# Editing an antibody Fv against a Bacillota acyl carrier protein

The target is an acyl carrier protein from Bacillota, possibly one domain of a longer chain.

Target sequence: MTFDKLKAIIVEQFDVDEALVTPEADMQEDLGIDSLDVVDLIVIISEEFDIEIPDEAVDNIKTVGDIVAYIDSQQAE

Starting antibody Fv, heavy chain (HC) and light chain (LC), each numbered sequentially from its first residue: VH: EVKLEESGGGLVQPGGSMKLSCVASGFTFSVIDMNWVRQSPEKGLEWVAEIFELGSRVVTYYAESVKGRFTISSDKSKRSVYLQMNNLRAEDTGIYFCSLRLLFLFYWGQGTLVTVSS VL: QAVVTQESALTTSPGETVTLTCRSSTGAITNTRYINWVQEKPDHLFTGLIGGRNSRTPGVPARFSGSLIGDKAALTITGAQTDDEAIYFCALWYDGHWVFGGGTKLTVL

The two are predicted to dock like this:
């Protein structure tokens, strides 16, 4: 599942407590990911899921669930 | 491959202004993390400023020694980052490098010399 | 405010293993995401060697590796070569700014 795969990336790459990673979690406010980490995460996601994340998509991402929804929208089949 | 090219350095008098440019290529991601770092014999390497482009949002950081005098900015359409330097002082003399951070790694330009002297 | 401290100079010989260290004045370094190692060669030629998560920049020889040793970040060169004679800087991220160490001059004799 997209959420489970994304959660594993966030926990592993950014050393975030697994219990904090929920669909409603705000990347910065709840997970403590700063601008340095957000840039890295966007690049990792683009490569891991083989998708492009344009400016408007980046602007609409605030929670983990927002990322999942975007990934799913690009891989719908 | 990532390529960075700085320009705009030269000789300037104390109190003067100068604008540095950096053009970056070899990557296609919508987010950007760019830095200016300077080197002098007296202080070694000194981080100066950083700009993050997060979609349409821009986040900037400055070293305390340059806050209020320097402004980092970008033009995403030109893949360019700028450093506007005002009220320059002798201690601002050095070689200024732009540096791209991508996937945890720093990529460096060749540098441009700024000399602040009467 | 934060100070990043490195050995000012180290000497090694070809084929030897040498470790350079990087210490933060704010406490133990525990997160490799926020450590970068940079090599300077004449004249002011800077190359990123090791980045966050101890990742090696493409084209950097495998003899260069990053790690944590005790409270410090470390750069290890396994089987040093004469071409490794250079100045090595570490940089640490402090939630909004980078701080560079003073650099270690490595001599290979």
């Amino acid at each position: 599942m997209t959420f489970d795969k994304l959660k594993a990336i966030i926990v592993e790459q950014f050393d975030v407590d697994e219990a904090l990673v929920t669909p409603e979690a705000d990347m910065q406010e709840d997970l403590g990911i700063d601008s340095l980490d957000v840039v890295d995460l966007i690049v990792i996601i683009s490569e891991e899921f083989d998708i492009e994340i344009p400016d408007e998509a980046v602007d609409n991402i605030k929670t983990v669930g927002d990322i999942v929804a975007y990934i799913d929208s690009q891989q719908a089949e | 491959e990532v390529k960075l090219e700085e320009s705009g350095g030269g000789l300037v008098q104390p109190g003067g202004s100068m604008k540095l440019s950096c053009v970056a290529s070899g990557f296609t991601f919508s987010v950007i993390d760019m830095n200016w770092v300077r080197q002098s014999p007296e202080k070694g390497l000194e981080w100066v400023a950083e700009i993050f482009e997060l979609g349409s949002r821009v986040v900037t950081y400055y070293a305390e020694s340059v806050k209020g005098r320097f402004t980092i900015s970008s033009d995403k359409s030109k893949r360019s980052v700028y450093l506007q330097m005002n009220n320059l002082r002798a201690e601002d003399t050095g070689i200024y490098f732009c540096s791209l951070r991508l996937l945890f790694l720093f990529y460096w330009g060749q540098g441009t010399l700024v000399t602040v002297s009467s | 405010q934060a100070v990043v401290t490195q050995e000012s100079a180290l000497t090694t010989s070809p084929g030897e293993t040498v470790t350079l260290t990087c210490r933060s004045s704010t406490g133990a370094i525990t997160n490799t995401r926020y450590i970068n190692w940079v090599q300077e060669k004449p004249d002011h030629l800077f190359t990123g060697l090791i980045g966050g998560r101890n990742s090696r920049t493409p084209g950097v020889p495998a003899r260069f590796s990053g790690s944590l040793i005790g409270d410090k970040a470390a750069l290890t060169i396994t089987g040093a070569q004469t071409d490794d004679e250079a100045i090595y800087f570490c940089a640490l991220w402090y939630d909004g700014h980078w701080v560079f160490g003073g650099g270690t001059k490595l001599t290979v004799l």

Every structure and binding outcome below is computed, not measured, and experiments could disagree.

## 1. HC F29Y/L103W

For the binder in complex with the target, the HC F29Y/L103W variant is predicted to be an affinity-neutral change, so the template stays as it was. In CDR-H1, Phe29 packs against the target's Val43, Ser46 and Glu47; Tyr29 keeps the first two and hydrogen-bonds to Glu47. In CDR-H3, Leu103 rests on Val43 and Ile44, and Trp103 adds Glu47. Both edits keep a large nonpolar surface in place, which may be why little changes.

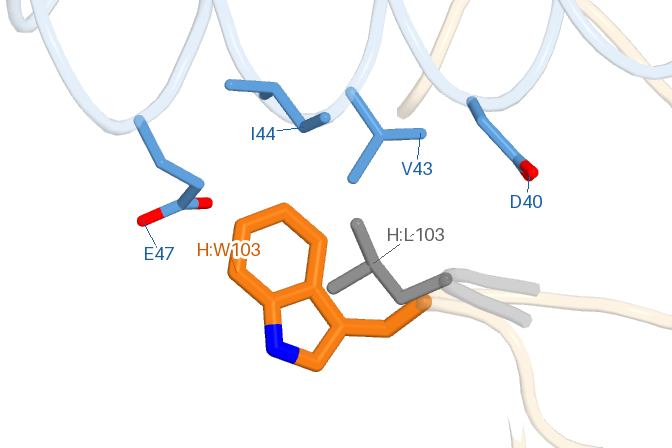
Close-up of HC L103W beside the target's Asp40, Val43, Ile44 and Glu47, with the old side chain in gray, the new one in orange and the target in blue. Each close-up shows one of several predicted models, with close polar atoms joined by dashes; the text goes by what most predictions agree on, which may be fewer bonds.

## 2. HC E50L with LC Y34N/W93Y

Owing to HC E50L and LC Y34N/W93Y, the complex is predicted to weaken greatly, and the template is kept. HC Glu50, in CDR-H2, only grazes the target's Leu36. LC Tyr34, in CDR-L1, does more: it packs on Leu36 and Asp37 and hydrogen-bonds to Asp37. LC Trp93, in CDR-L3, covers Leu36 and hydrogen-bonds to Asp34. The variant has no reliable modelled pose, so its new contacts are unknown. Shrinking two aromatic residues over Leu36 probably costs packing, but the three edits can't be separated.

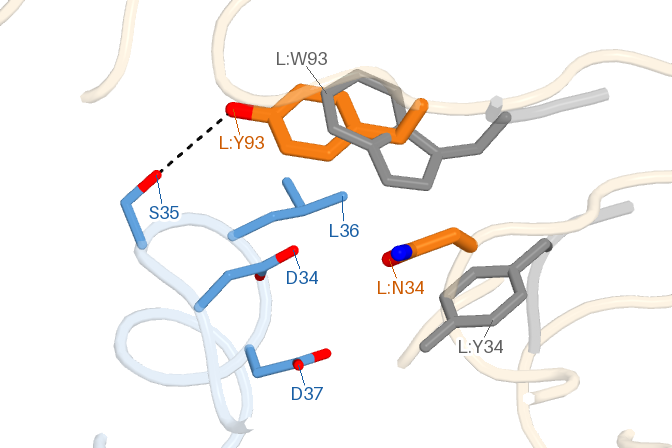
Close-up of LC Y34N and W93Y near the target's Asp34, Ser35, Leu36 and Asp37.

## 3. HC S56N with LC W98M

The likely effect of HC S56N and LC W98M is that binding gets much weaker; neither edit is carried forward. Ser56, in CDR-H2, hydrogen-bonds to the target's Asp59 through both its backbone and its side chain. LC Trp98, in CDR-L3, packs on Leu36. Asn is still polar but bulkier than Ser, and Met gives up an aromatic ring; either could plausibly hurt. Without a dependable pose for the pair, the blame can't be assigned.

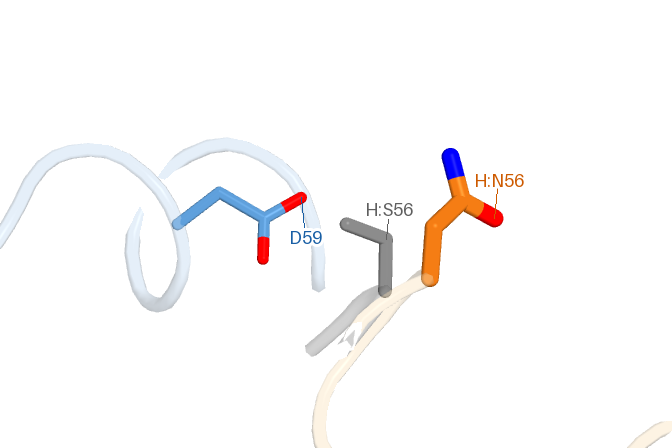
Close-up of HC S56N by the target's Asp59, with the variant laid onto the earlier design's pose.

## 4. HC V31I/L102W

Under HC V31I/L102W, predicted affinity for the target holds steady, and the template doesn't change. Val31, in CDR-H1, touches the target's Val39, Ile42 and Val58; Ile31 sits on Ile42 and Val43 instead. In CDR-H3, both Leu102 and its Trp replacement pack on Val43. All four side chains are nonpolar, as is this patch of the target, so the exchange of contacts may roughly balance.

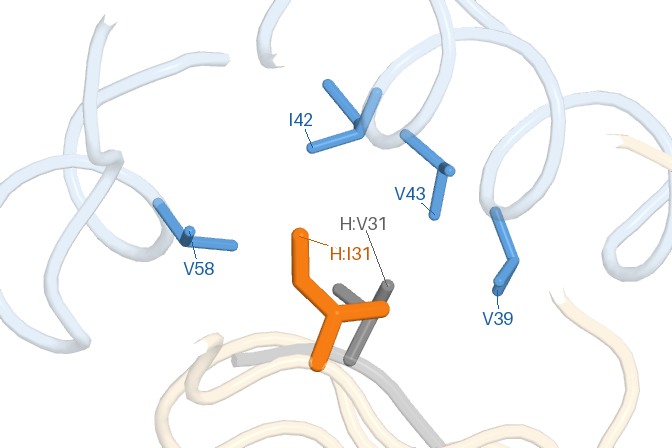
Close-up of HC V31I among the target's Val39, Ile42, Val43 and Val58.

## 5. HC L54M with LC Y34I

Predicted binding after HC L54M and LC Y34I is much weaker, so the template stands. HC Leu54, in CDR-H2, packs on the target's Ser35 and Val39. LC Tyr34 contributes its ring against Leu36 and Asp37, plus a hydrogen bond to Asp37. Ile can't make that side-chain hydrogen bond, which is a likely part of the loss. The model doesn't settle on a pose, and L54M may matter too.

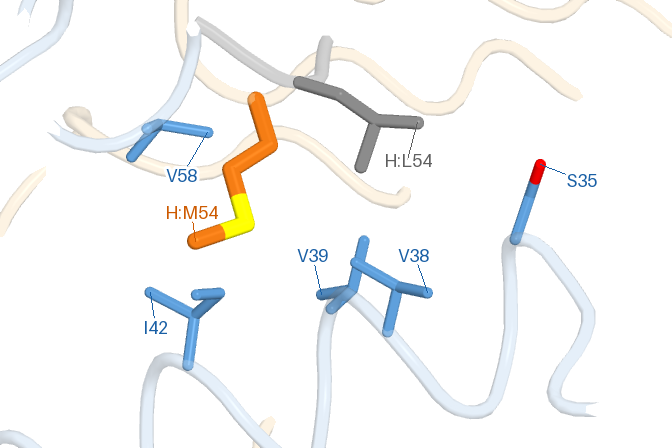
Close-up of HC L54M near the target's Ser35, Val38, Val39, Ile42 and Val58, with the variant laid onto the earlier design's pose.

## 6. HC V31L with LC Y34L

Basically, HC V31L and LC Y34L push predicted binding sharply downward, and the template is retained. HC Val31 nestles against Val39, Ile42 and Val58 of the target, where Leu is larger but still nonpolar. LC Leu34, like Ile before it, lacks the polar group that lets Tyr34 hydrogen-bond to the target's Asp37. That loss is a reasonable suspect, though the variant's pose is too uncertain to confirm it.

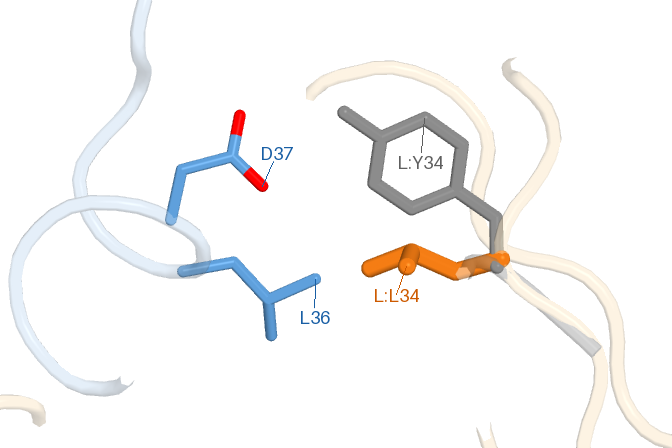
Close-up of LC Y34L by the target's Leu36 and Asp37, with the variant laid onto the earlier design's pose.

## 7. HC L102G with LC R33L

For the binder in complex with the target, the variant with HC L102G and LC R33L is predicted to be a strongly affinity-reducing change, and it is set aside. LC Arg33, in CDR-L1, forms a salt bridge with the target's Asp37, packs on Phe14 and hydrogen-bonds to Phe14's backbone. Leu has no charge to offer Asp37. Gly102 also removes the HC side chain that packs on Val43. Both losses look costly, but no trustworthy pose shows how they divide.

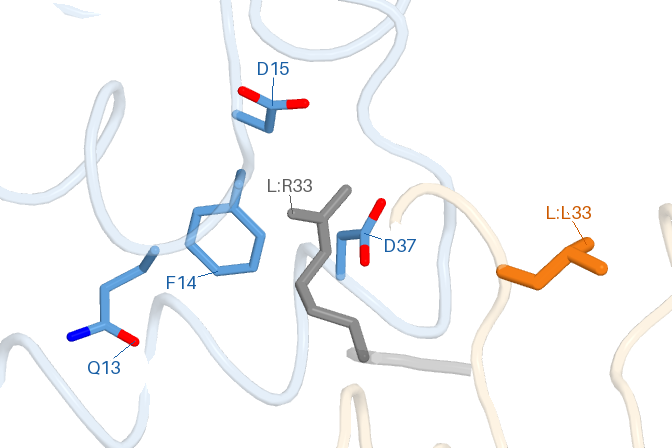
Close-up of LC R33L near the target's Gln13, Phe14, Asp15 and Asp37, with the variant laid onto the earlier design's pose.

## 8. HC S56V with LC Y34R

Owing to HC S56V and LC Y34R, the complex is predicted to weaken greatly; the template remains in place. HC Val56 can't make the side-chain hydrogen bond that Ser56 gives the target's Asp59. LC Arg34 brings a positive charge near Asp37, which sounds helpful, yet it gives up the Tyr ring that packs there and on Leu36. Those losses may outweigh the charge, but the modelled pose is not firm enough to say.

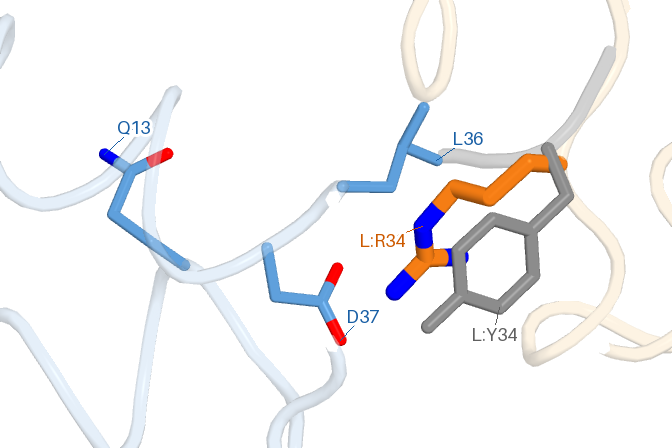
Close-up of LC Y34R near the target's Gln13, Leu36 and Asp37, with the variant laid onto the earlier design's pose.

## 9. HC E50Y with LC D95Q

The likely effect of HC E50Y and LC D95Q is that binding gets much weaker, and the template carries on unaltered. HC Glu50 makes only slight contact with the target's Leu36. LC Asp95, in CDR-L3, lies close to the target's Asp34, a like-charge pairing that Gln would relieve. The starting contacts therefore don't explain the drop, and the variant lacks a pose that could.

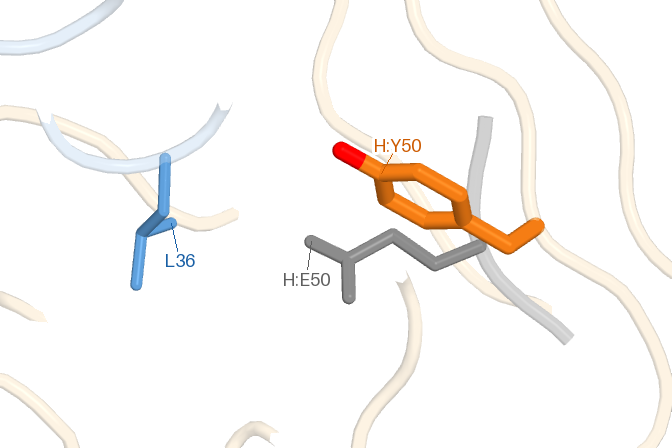
Close-up of HC E50Y beside the target's Leu36.

## 10. HC V31I/F52N

Under HC V31I/F52N, predicted affinity for the target goes down, and the template is unchanged. Ile31 still packs on the target's Val39 and Ile42 but leaves Val58. In CDR-H2, Phe52 packs on Ser35 and Leu36; Asn52 replaces that with a hydrogen bond to Ser35's backbone. Leu54 picks up Val38 and Val58. The lost packing at position 52 is the likelier cause, since V31I was also part of a predicted-neutral variant.

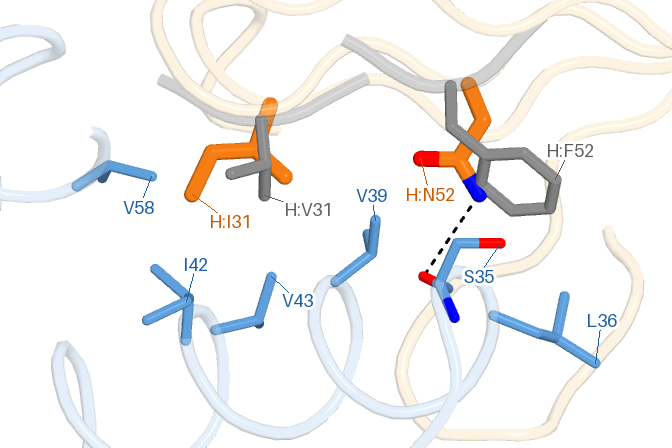
Close-up of HC V31I and F52N near the target's Ser35, Leu36, Val39, Ile42, Val43 and Val58.

## 11. HC I32L/L54I/R101E

Predicted binding after HC I32L/L54I/R101E is much weaker, so none of the three is kept. Ile32 (CDR-H1) hardly meets the target's Val39, and Leu54 packs on Ser35 and Val39. Arg101, in CDR-H3, packs on Leu36 and forms a salt bridge with Asp40. Glu101 would put a negative charge where that attraction was, a probable major cost, although the pose is unresolved and the other edits may contribute.

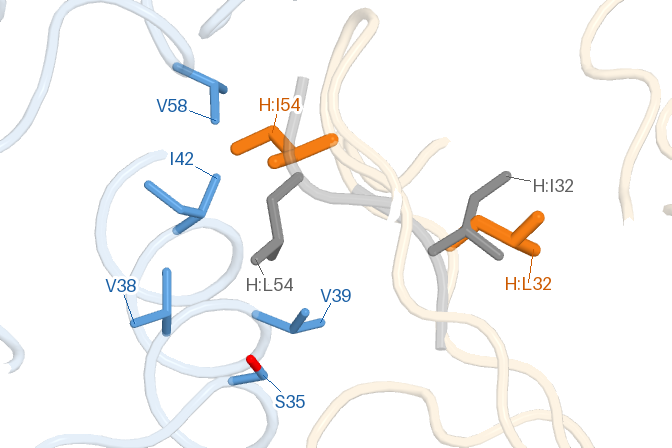
Close-up of HC L54I and I32L near the target's Ser35, Val38, Val39, Ile42 and Val58, with the variant laid onto the earlier design's pose.

## 12. HC G55P with LC R33G

Basically, HC G55P and LC R33G push predicted binding sharply downward, and the template holds. Gly55, in CDR-H2, lies lightly against the target's Asp55, Val58 and Asp59; Pro is bulkier and more rigid. LC Gly33 has no side chain, so Arg33's salt bridge to Asp37 and its packing on Phe14 must go. That is a credible cause, but the model offers no solid pose to weigh it against G55P.

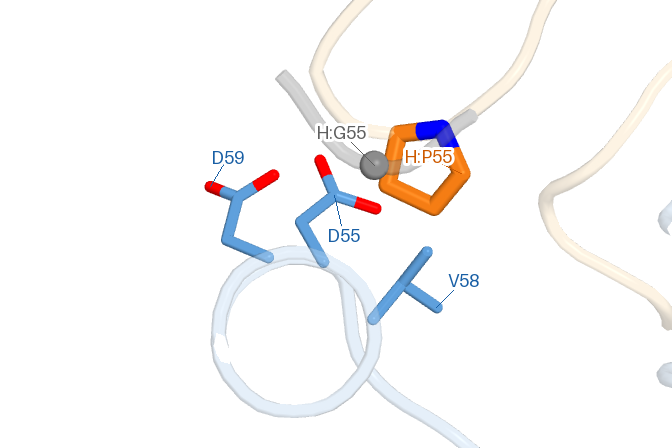
Close-up of HC G55P near the target's Asp55, Val58 and Asp59.

## 13. HC D33I/S56T

For the binder in complex with the target, the HC D33I/S56T variant is predicted to be an affinity-enhancing change, and both edits join the template. In CDR-H1, Asp33 barely meets the target's Leu36 and Val39, while Ile33 packs on both. Thr56 keeps both of Ser56's hydrogen bonds to Asp59 and adds packing on Asp55 and Asp59. Trading a charge for a nonpolar side chain beside Leu36 and Val39 probably helps, but the edits were not tested apart.

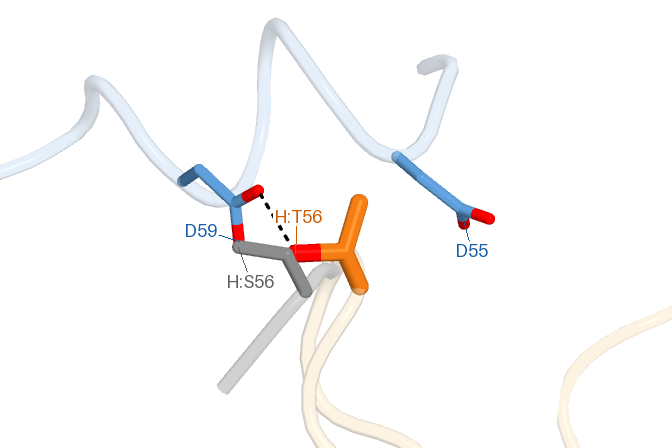
Close-up of HC S56T by the target's Asp55 and Asp59.

## 14. HC F52E with LC W93R

Owing to HC F52E and LC W93R, the complex is predicted to strengthen, and the template now includes both. HC Glu52 still packs on the target's Ser35 and Leu36, and it hydrogen-bonds to Ser35 and to Leu36's backbone. LC Arg93 still packs on Leu36 and exchanges Trp93's hydrogen bond to Asp34 for a salt bridge. Adding polar contacts while keeping most of the packing may explain the gain, with the share of each edit unknown.

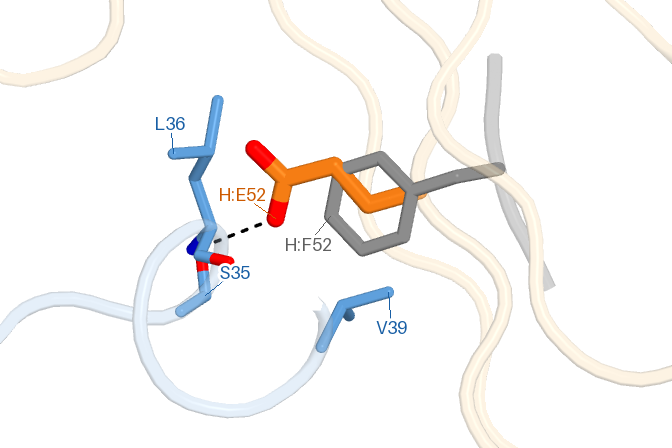
Close-up of HC F52E near the target's Ser35, Leu36 and Val39.

## 15. HC E53Q/L102R with LC N31H

The likely effect of HC E53Q/L102R and LC N31H is that binding gets stronger, and all three edits enter the template. HC Arg102 packs on the target's Val43 and forms a salt bridge with Glu47. LC His31, in CDR-L1, hydrogen-bonds to Asp15, which Asn31 scarcely reached. HC Gln53, in CDR-H2, stays at the margin near Val39. The new opposite-charge pairing is a plausible contributor, but no variant isolates it.

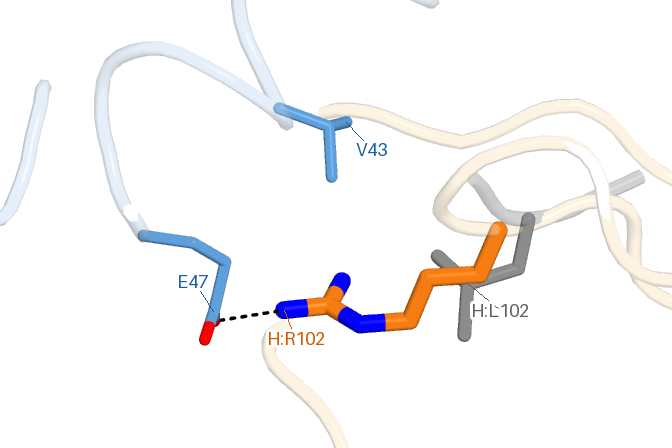
Close-up of HC L102R near the target's Val43 and Glu47.

## The best design

This last variant is the best overall, with predicted binding far stronger than the starting antibody's. It carries HC D33I/F52E/E53Q/S56T/L102R and LC N31H/W93R.

Final sequence: VH: EVKLEESGGGLVQPGGSMKLSCVASGFTFSVIIMNWVRQSPEKGLEWVAEIEQLGTRVVTYYAESVKGRFTISSDKSKRSVYLQMNNLRAEDTGIYFCSLRRLFLFYWGQGTLVTVSS VL: QAVVTQESALTTSPGETVTLTCRSSTGAITHTRYINWVQEKPDHLFTGLIGGRNSRTPGVPARFSGSLIGDKAALTITGAQTDDEAIYFCALRYDGHWVFGGGTKLTVL

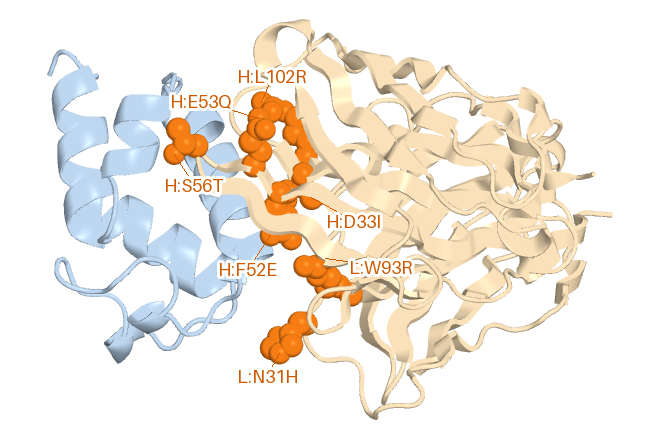
The whole final complex, with the target in pale blue, the binder in pale orange and the side chains that differ from the start as orange spheres.

## What this target wants from a binder

The predictions favor a nonpolar core ringed by positive charge. HC Val31, Ile33, Leu54 and Leu103 supply the core against the target's Leu36, Val39, Ile42, Val43, Ile44 and Val58. Position 31 tolerates Ile in one pairing, and position 103 tolerates Trp; changes at Leu54 appear only in losing combinations.

Around that core, the target's acids suit basic partners: HC Lys76 with Asp55, HC Arg101 with Asp40, HC Arg102 with Glu47, and LC Arg33 with Asp15 and Asp37. Losing the charge at LC 33 or reversing it at HC 101 coincides with large predicted drops, always alongside other edits.

Charge isn't everything. LC Tyr34 seems to need both its ring and its hydrogen bond, since Asn, Ile, Leu and Arg all sit in much weaker variants. HC 56 favors a small hydroxyl side chain, Ser or better Thr, over Asn or Val. HC 52 can be acidic if it keeps its packing and gains hydrogen bonds, whereas Asn there loses the packing. Because most edits came in groups, these are leads to test one at a time, not settled rules.